# Fitting an antibody Fv to a YlxP-like protein

A leucine on a helix sits at the heart of this site on the YlxP-like protein, with lysines and arginines following it along the helix and polar loops nearby.

Target sequence: MWIGWIEFDILLGDVQSLKEKRSVVRPLIAEVKRRFDVSVAEVGDHDQYRRTRLGVGLVAADRAHLVEVLAAVERLVAARPEIELLSARQRELHSED

Starting Fv: VH: QVQLQESGPGLVKPSETLSLTCTVSGFSVSSDDLHWVRQAPGKGLEWLGVISQDRPPYYNTPFTSRLTISVDTSKNQFSLKLSSVTAADTAVYYCARVYKNVLDHWGQGTLVTVSS VL: EIVLTQSPDFQSVTPKEKVTITCRASQSLYKLLHWYQQKPDQSPKLLIKHASTLESGIPSRFSGSGSGTDFTLTINSLEAEDAATYYCQQGLSARLTFGQGTKLEIK

Structure prediction before any mutation:
């Protein structure tokens, strides 16, 4: 079994309240969940208006499929016009490692 | 118009729980960032915490073990509970909202005295 | 944590004179710095938002300037009703921080 994840460090544009942050981040999370069968959460910078970290994870039998899904998630996130993707850190593990 | 108003007991005994409610009107309690701020007599403003829709509350570090902020959307209210109070918790307590980065509306404040 | 340091802590001033209050931040706020006035036994009132934008209904004798870490509140011709405590507040984080306050008294 393969387990993999990717962590995104995201700069949000002119966000000045937690209300505005929600209106940018929630649709992004919903789109990732709708498009891919993955787990998604905000994993850091919760109290920062202009910054967030998103974590995306999944399990798969095939490493090539795992990597392909995470790459597709990265392309979707990077293409969002209201955000700037500062970094993407991908990891994977085999359950017998 | 946008209005916030604090309510609750003005006197609380040491070691008990201070409990306050902020009733809001002119906007939904679930739509904007809502803050509690206090001011001890003759002292400056001290931020206590924030609650916003679909997020856990964030608390000022000294209060994380004693402070609970919650929302009642059906009554358009949000609340503060501060446990294990001492005389140091005697202050005027304000509720306020952040709208477009600023605390644009404040409640009138309520004095809570912690005394035997 | 973002620390805001105001100067002076206290000032006794003559009516009609110009008053300047400063606020220094421990990190850059860009323009996200706001000023509040608090009169005795009242809640704070927003004066200036985003360093320099005057809130609706505030007299034009109040002005704000600065960006980054150094900010200034100016009262060009002080009036007796301006006796109050003034606070700066950062707008960079949902964890609000305030300056310690500047108390103005009228001679």
């Amino acid at each position: 079994m393969w387990i993999g994840w990717i962590e995104f460090d995201i700069l949000l544009g002119d966000v000045q309240s937690l209300k505005e942050k929600r209106s940018v981040v929630r649709p992004l999370i919903a789109e990732v969940k709708r498009r891919f069968d993955v787990s998604v959460a905000e994993v850091g910078d919760h109290d920062q208006y202009r910054r967030t970290r998103l974590g995306v994870g999944l399990v798969a039998a095939d490493r090539a499929h795992l990597v392909e899904v995470l790459a597709a998630v990265e392309r979707l996130v990077a293409a969002r016009p209201e955000i700037e993707l500062l970094s993407a850190r991908q990891r994977e593990l085999h359950s017998e490692d | 118009q946008v209005q916030l108003q604090e309510s609750g007991p003005g006197l609380v005994k040491p070691s008990e729980t201070l409990s306050l409610t902020c009733t809001v009107s002119g906007f939904s309690v679930s739509s904007d960032d809502l803050h509690w701020v206090r001011q001890a007599p003759g002292k400056g403003l001290e931020w206590l915490g924030v609650i916003s829709q679909d997020r856990p509350p964030y608390y000022n570090t000294p209060f994380t073990s004693r402070l609970t902020i919650s929302v009642d959307t059906s009554k358009n209210q949000f609340s503060l509970k501060l446990s294990s109070v001492t005389a140091a918790d005697t202050a005027v307590y304000y509720c306020a909202r952040v709208y477009k980065n600023v605390l644009d509306h404040w409640g009138q404040g309520t004095l809570v005295t912690v005394s035997s | 944590e973002i620390v805001l340091t105001q100067s002076p802590d206290f000032q006794s001033v003559t009516p009609k004179e110009k008053v300047t209050i400063t606020c220094r931040a421990s990190q850059s706020l860009y323009k996200l710095l706001h000023w509040y006035q608090q009169k005795p036994d009242q809640s704070p009132k927003l004066l200036i938002k985003h360093a320099s934008t005057l809130e609706s209904g505030i007299p034009s004798r109040f002005s704000g300037s600065g960006s980054g870490t150094d900010f200034t509140l100016t009262i060009n011709s002080l009036e007796a009703e301006d006796a109050a405590t003034y606070y700066c507040q950062q707008g960079l984080s949902a964890r609000l921080t305030f300056g310690q306050g500047t108390k103005l008294e009228i001679k």

Nothing here is measured: both the structures and the outcomes are computed predictions. Binder residues carry HC (heavy chain) or LC (light chain), unprefixed residues are the target's, and numbering runs sequentially along each chain.

In the starting model, HC D33, V50, S52 and Y58 and LC A94 surround that leucine, L18. CDR-H1 and CDR-H2 face the basic residues K19, K21, R22 and R26. CDR-H3 meets Q16, and CDR-L3 holds the loop around D47.

## Around L18

HC S31L/Y58N is predicted to bind far more weakly than the start. HC S31 in CDR-H1 only grazes K19 and R22, whereas HC Y58 in CDR-H2 lies against L18, H46 and D47. The variant has no reliable modelled pose. Trading a broad ring for a small polar amide may cost packing, but either replacement could be responsible.

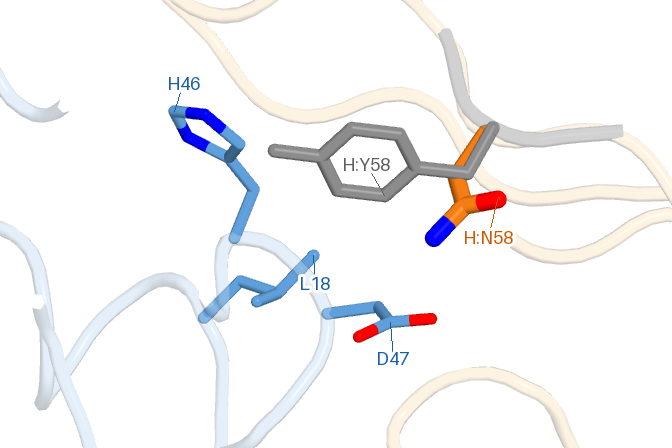
HC Y58N laid onto the earlier pose, with the old side chain gray, the new one orange and target residues L18, H46 and D47 blue. The close-ups each come from a single predicted structure, whose polar contacts are dashed; the text counts only contacts that most of the models share.

With HC V98L, the Fv is predicted to bind more tightly. The valine in CDR-H3 hardly reaches Q16, S17 and Y49, while the longer leucine rests against S17, probably filling spare room. HC R55 also gains contact with L18. This becomes the best design so far, and the leucine is carried forward.

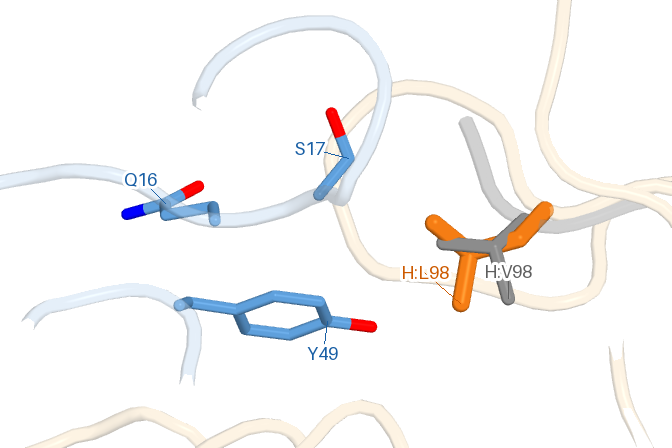
HC V98L beside Q16, S17 and Y49.

Adding HC S52T gives a design predicted to bind worse. Both side chains touch L18 from CDR-H2, but the neighbours suffer: K19 loses its hydrogen bond to the HC S31 backbone and its salt bridge to HC D32, and HC D54 stops packing against R22. Threonine's extra methyl group may nudge the loops out of position, so serine stays.

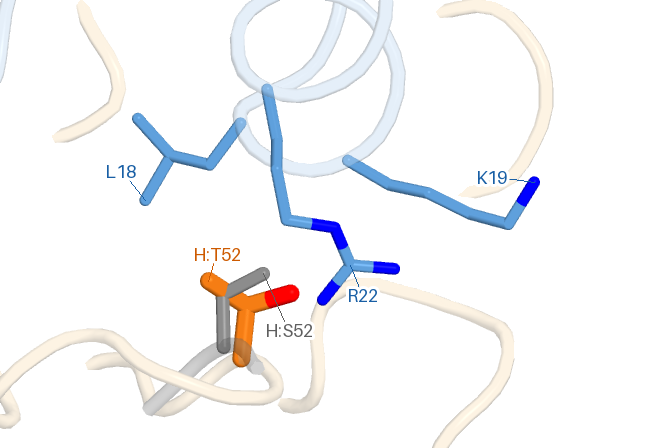
HC S52T with L18, K19 and R22.

The pair HC S52W/Q53E is predicted to bind much worse than the best design so far. Beforehand, HC S52 sits against L18, and HC Q53 lies along R22 and hydrogen-bonds to it. Afterwards, the Fv cannot be placed with confidence. Tryptophan plausibly overcrowds the serine's space, although this design cannot separate the two replacements.

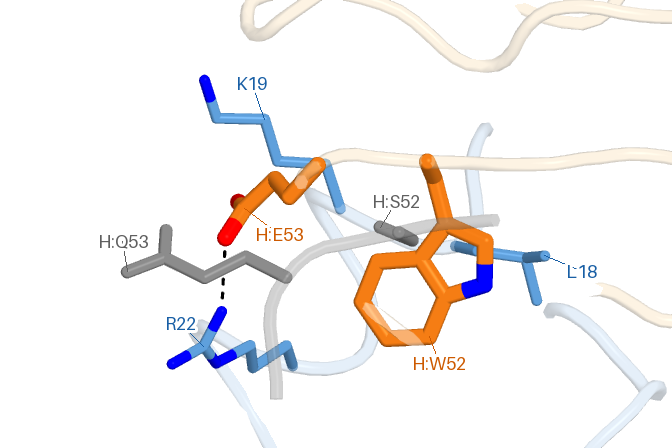
HC S52W/Q53E near L18, K19 and R22.

## The D47 loop

For LC S93G/A94P, predicted binding is about the same. In CDR-L3, LC S93 only brushes D47 and Y49, while glycine makes a backbone hydrogen bond to Y49. Proline keeps the alanine's packing against L18, D47 and Y49 and adds Q48, but the backbone hydrogen bond with D47 goes, consistent with proline lacking an amide hydrogen. Gains and losses may cancel, and neither replacement is kept.

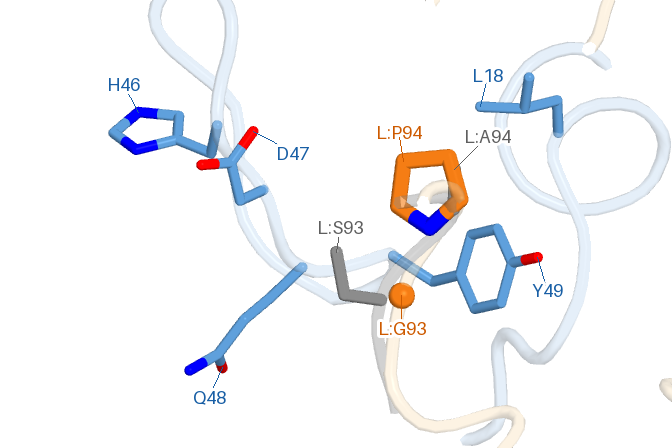
LC S93G/A94P with L18 and the loop from H46 to Y49.

## The helix backbone and its flanks

HC D33N is predicted to bind far more weakly. The aspartate in CDR-H1 nestles against S17 and L18 and hydrogen-bonds to the backbone of L18 and K19; with asparagine, no dependable pose emerges. Exposed backbone NH groups at the start of a helix suit a carboxylate. Since asparagine is nearly the same size, the likely loss is the charge and the second accepting oxygen.

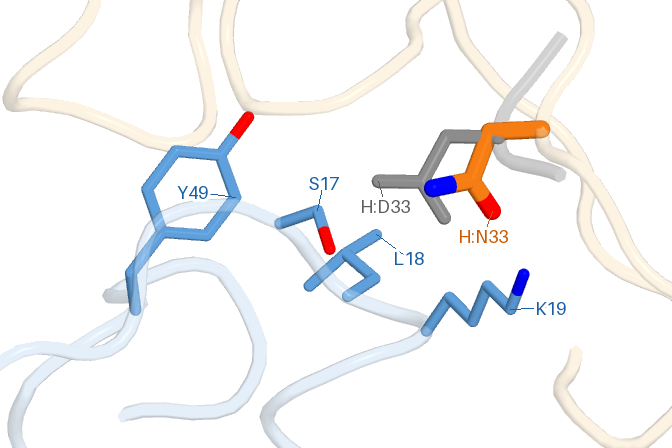
HC D33N laid onto the earlier pose, with S17, L18, K19 and Y49.

A leucine at the same position, HC D33L, is predicted to bind much worse than the best design so far. It too leaves the complex unsettled. Leucine could in principle pack against L18, but its side chain cannot accept the helix's hydrogen bonds, which suggests that hydrophobic contact is no substitute. The aspartate stays.

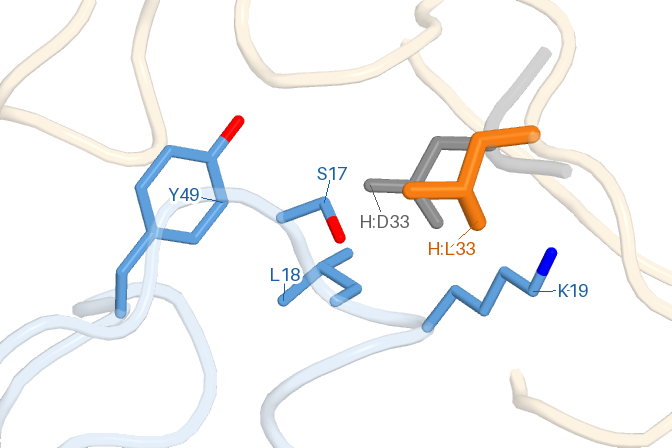
HC D33L overlaid on the earlier pose beside S17, L18, K19 and Y49.

Combining HC L98D with LC L32F yields a design predicted to bind far worse. The original leucines contact S17 and, from CDR-L1, Q16 respectively, and the new contacts cannot be assigned reliably. Tucking a charge into the spot beside S17 could be costly, because aspartate must shed water to fit, but the pair alone does not prove it.

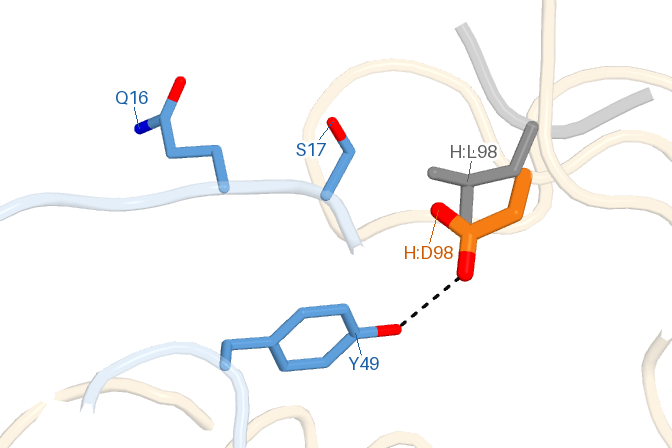
HC L98D with Q16, S17 and Y49.

HC Q53E together with LC L32F is predicted to bind better. Where glutamine hydrogen-bonds to R22, glutamate forms salt bridges with both K19 and R22, a natural match for this basic helix. LC F32 trades the leucine's contact with Q16 for R50, whose flat guanidinium group suits an aromatic ring.

Nearby, new backbone hydrogen bonds link HC S30 to K19, HC N101 to Q16 and LC G91 to R50, while HC S31 and HC D32 give up their bonds to K19. Both replacements are carried forward, and their separate shares are unknown. Their success here points to HC S52W and HC L98D as the likelier culprits in the earlier pairs.

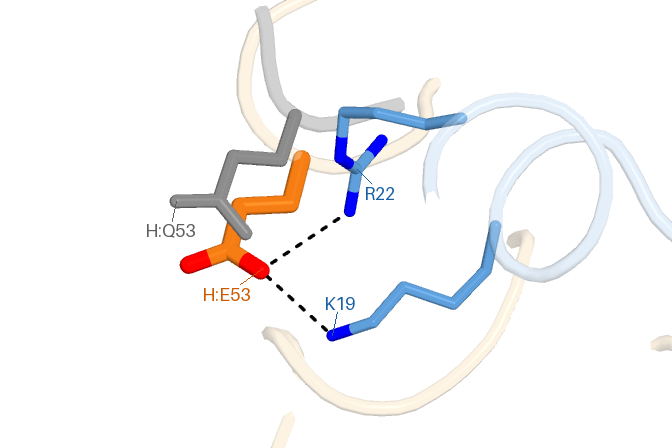
HC Q53E beside K19 and R22.

On this new background, HC D33F/Y58K is predicted to bind far more weakly. It removes both the carboxylate at the helix backbone and the ring against L18, H46 and D47, and no trustworthy pose remains. Judging by the single replacements of HC D33, losing the aspartate may be enough, so this says little about the lysine.

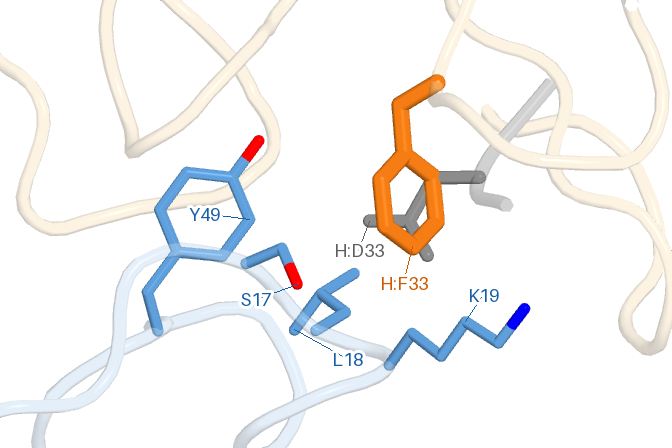
HC D33F with S17, L18, K19 and Y49.

The design with HC L98F is predicted to bind worse. Phenylalanine keeps the contact with S17 and reaches Y49 as well, but HC N101 no longer packs against Q16. The ring may be bulky enough to disturb CDR-H3. Leucine, intermediate in size between valine and phenylalanine, remains.

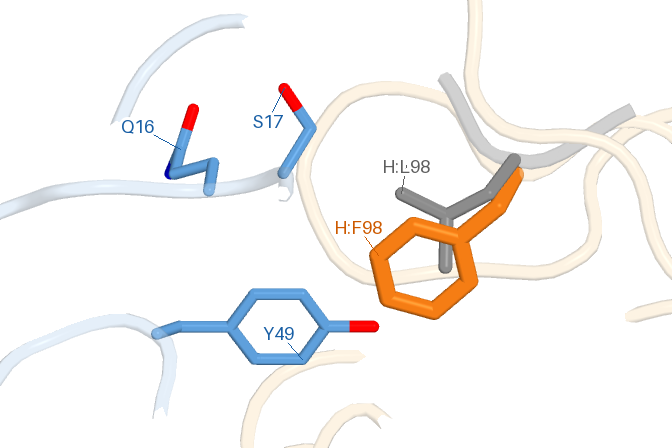
HC L98F among Q16, S17 and Y49.

When HC S52K is paired with LC G91D, the Fv is predicted to bind much more weakly. In the best design so far, HC S52 touches L18 and hydrogen-bonds to the K19 backbone, while the backbone of LC G91 in CDR-L3 bonds to R50. The variant's placement is uncertain. Both positions go from tiny to larger and charged, and either may lack the room.

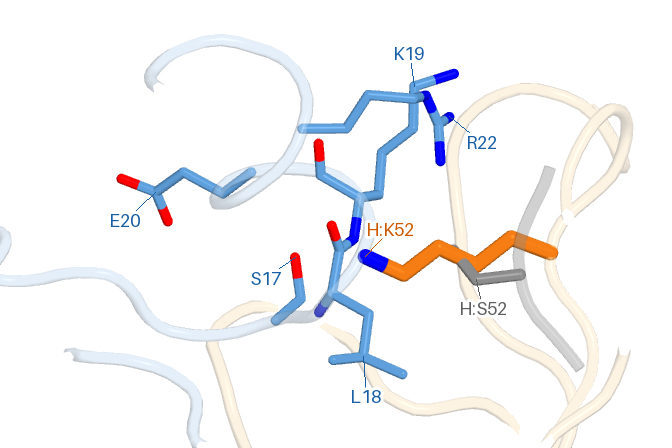
HC S52K laid onto the earlier pose, with S17, L18, K19, E20 and R22.

## The rim of the site

HC S31D/Y58L is predicted to bind more tightly. Leucine keeps the tyrosine's packing against H46 and D47 but gives up L18 and a hydrogen bond to the H46 backbone. Aspartate, like serine, only skims K19. Elsewhere, HC R55 regains contact with K21, and LC hydrogen bonds to Q48 and R50 disappear. These contacts do not explain the gain, though extra negative charge near the basic helix may help. Both replacements are kept.

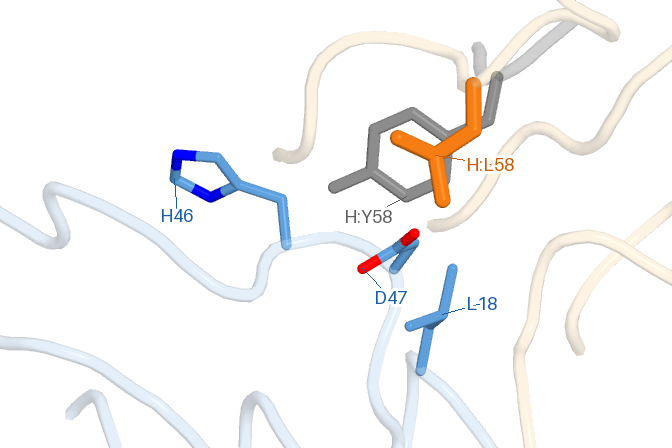
HC Y58L with L18, H46 and D47.

With HC K100H/N101H, the design is predicted to bind far worse. In CDR-H3, HC K100 has only a glancing contact with Q16, and its histidine finds no steady partner. HC H101 hydrogen-bonds to Q16 and E20 but lacks the asparagine's backbone-to-backbone bond with Q16. Salt bridges from HC E53 to K19 and HC D54 to R22 also vanish, suggesting a shift that spreads across the interface.

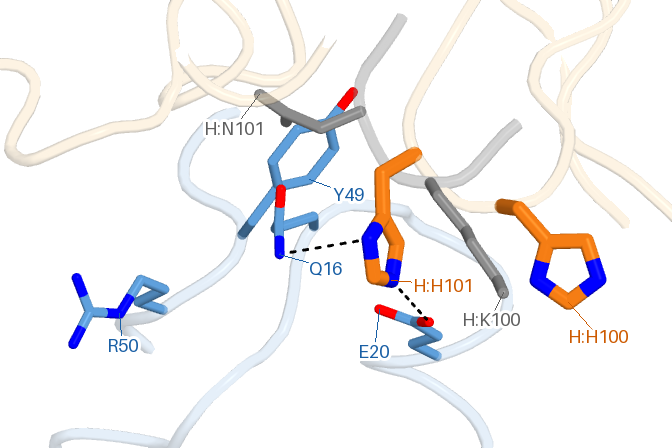
HC K100H/N101H near Q16, E20, Y49 and R50.

The charge reversal HC R55E is predicted to bind about as well as the best design so far. The arginine in CDR-H2 pairs with E42 but sits close to the positive K21. Glutamate lies against R22 but comes close to the negative E42. Each charge apparently meets some repulsion on this mixed patch, and arginine stays.

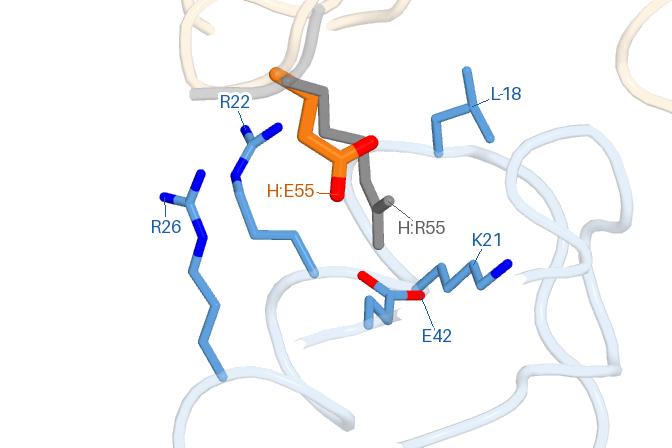
HC R55E with L18, K21, R22, R26 and E42.

## The interface as a whole

The best design overall carries HC S31D/Q53E/Y58L/V98L and LC L32F, and is predicted to bind far more tightly than the start.

Final Fv: VH: QVQLQESGPGLVKPSETLSLTCTVSGFSVSDDDLHWVRQAPGKGLEWLGVISEDRPPLYNTPFTSRLTISVDTSKNQFSLKLSSVTAADTAVYYCARLYKNVLDHWGQGTLVTVSS VL: EIVLTQSPDFQSVTPKEKVTITCRASQSLYKFLHWYQQKPDQSPKLLIKHASTLESGIPSRFSGSGSGTDFTLTINSLEAEDAATYYCQQGLSARLTFGQGTKLEIK

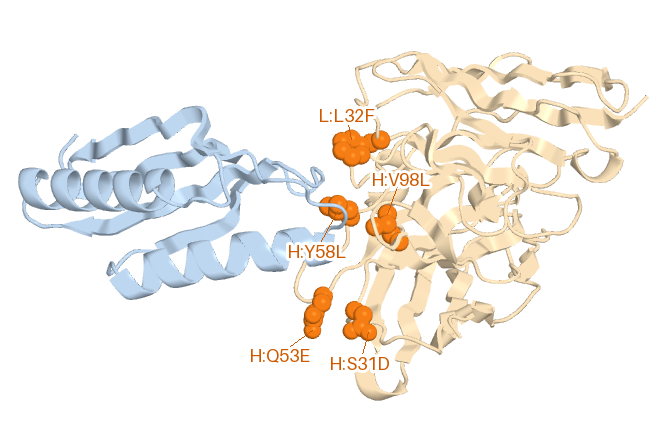
The final complex, with the target pale blue, the binder pale orange and the side chains that differ from the start as orange spheres.

Above all, the predictions favor an aspartate at HC 33 against the backbone of L18 and K19. They prefer a small serine at HC 52 beside L18 and a medium-sized hydrophobic residue, leucine, at HC 98 against S17. Acidic HC E53 and HC D54 meet K19, R22 and R26, while LC A94 and LC R95 hold D47. Glutamate at HC 53 with phenylalanine at LC 32, and aspartate at HC 31 with leucine at HC 58, are supported only as pairs. HC 55 tolerates either charge.

The predictions argue against replacing HC D33, even with asparagine, enlarging HC S52, putting a ring or probably a charge at HC 98, and placing histidines at both HC 100 and HC 101.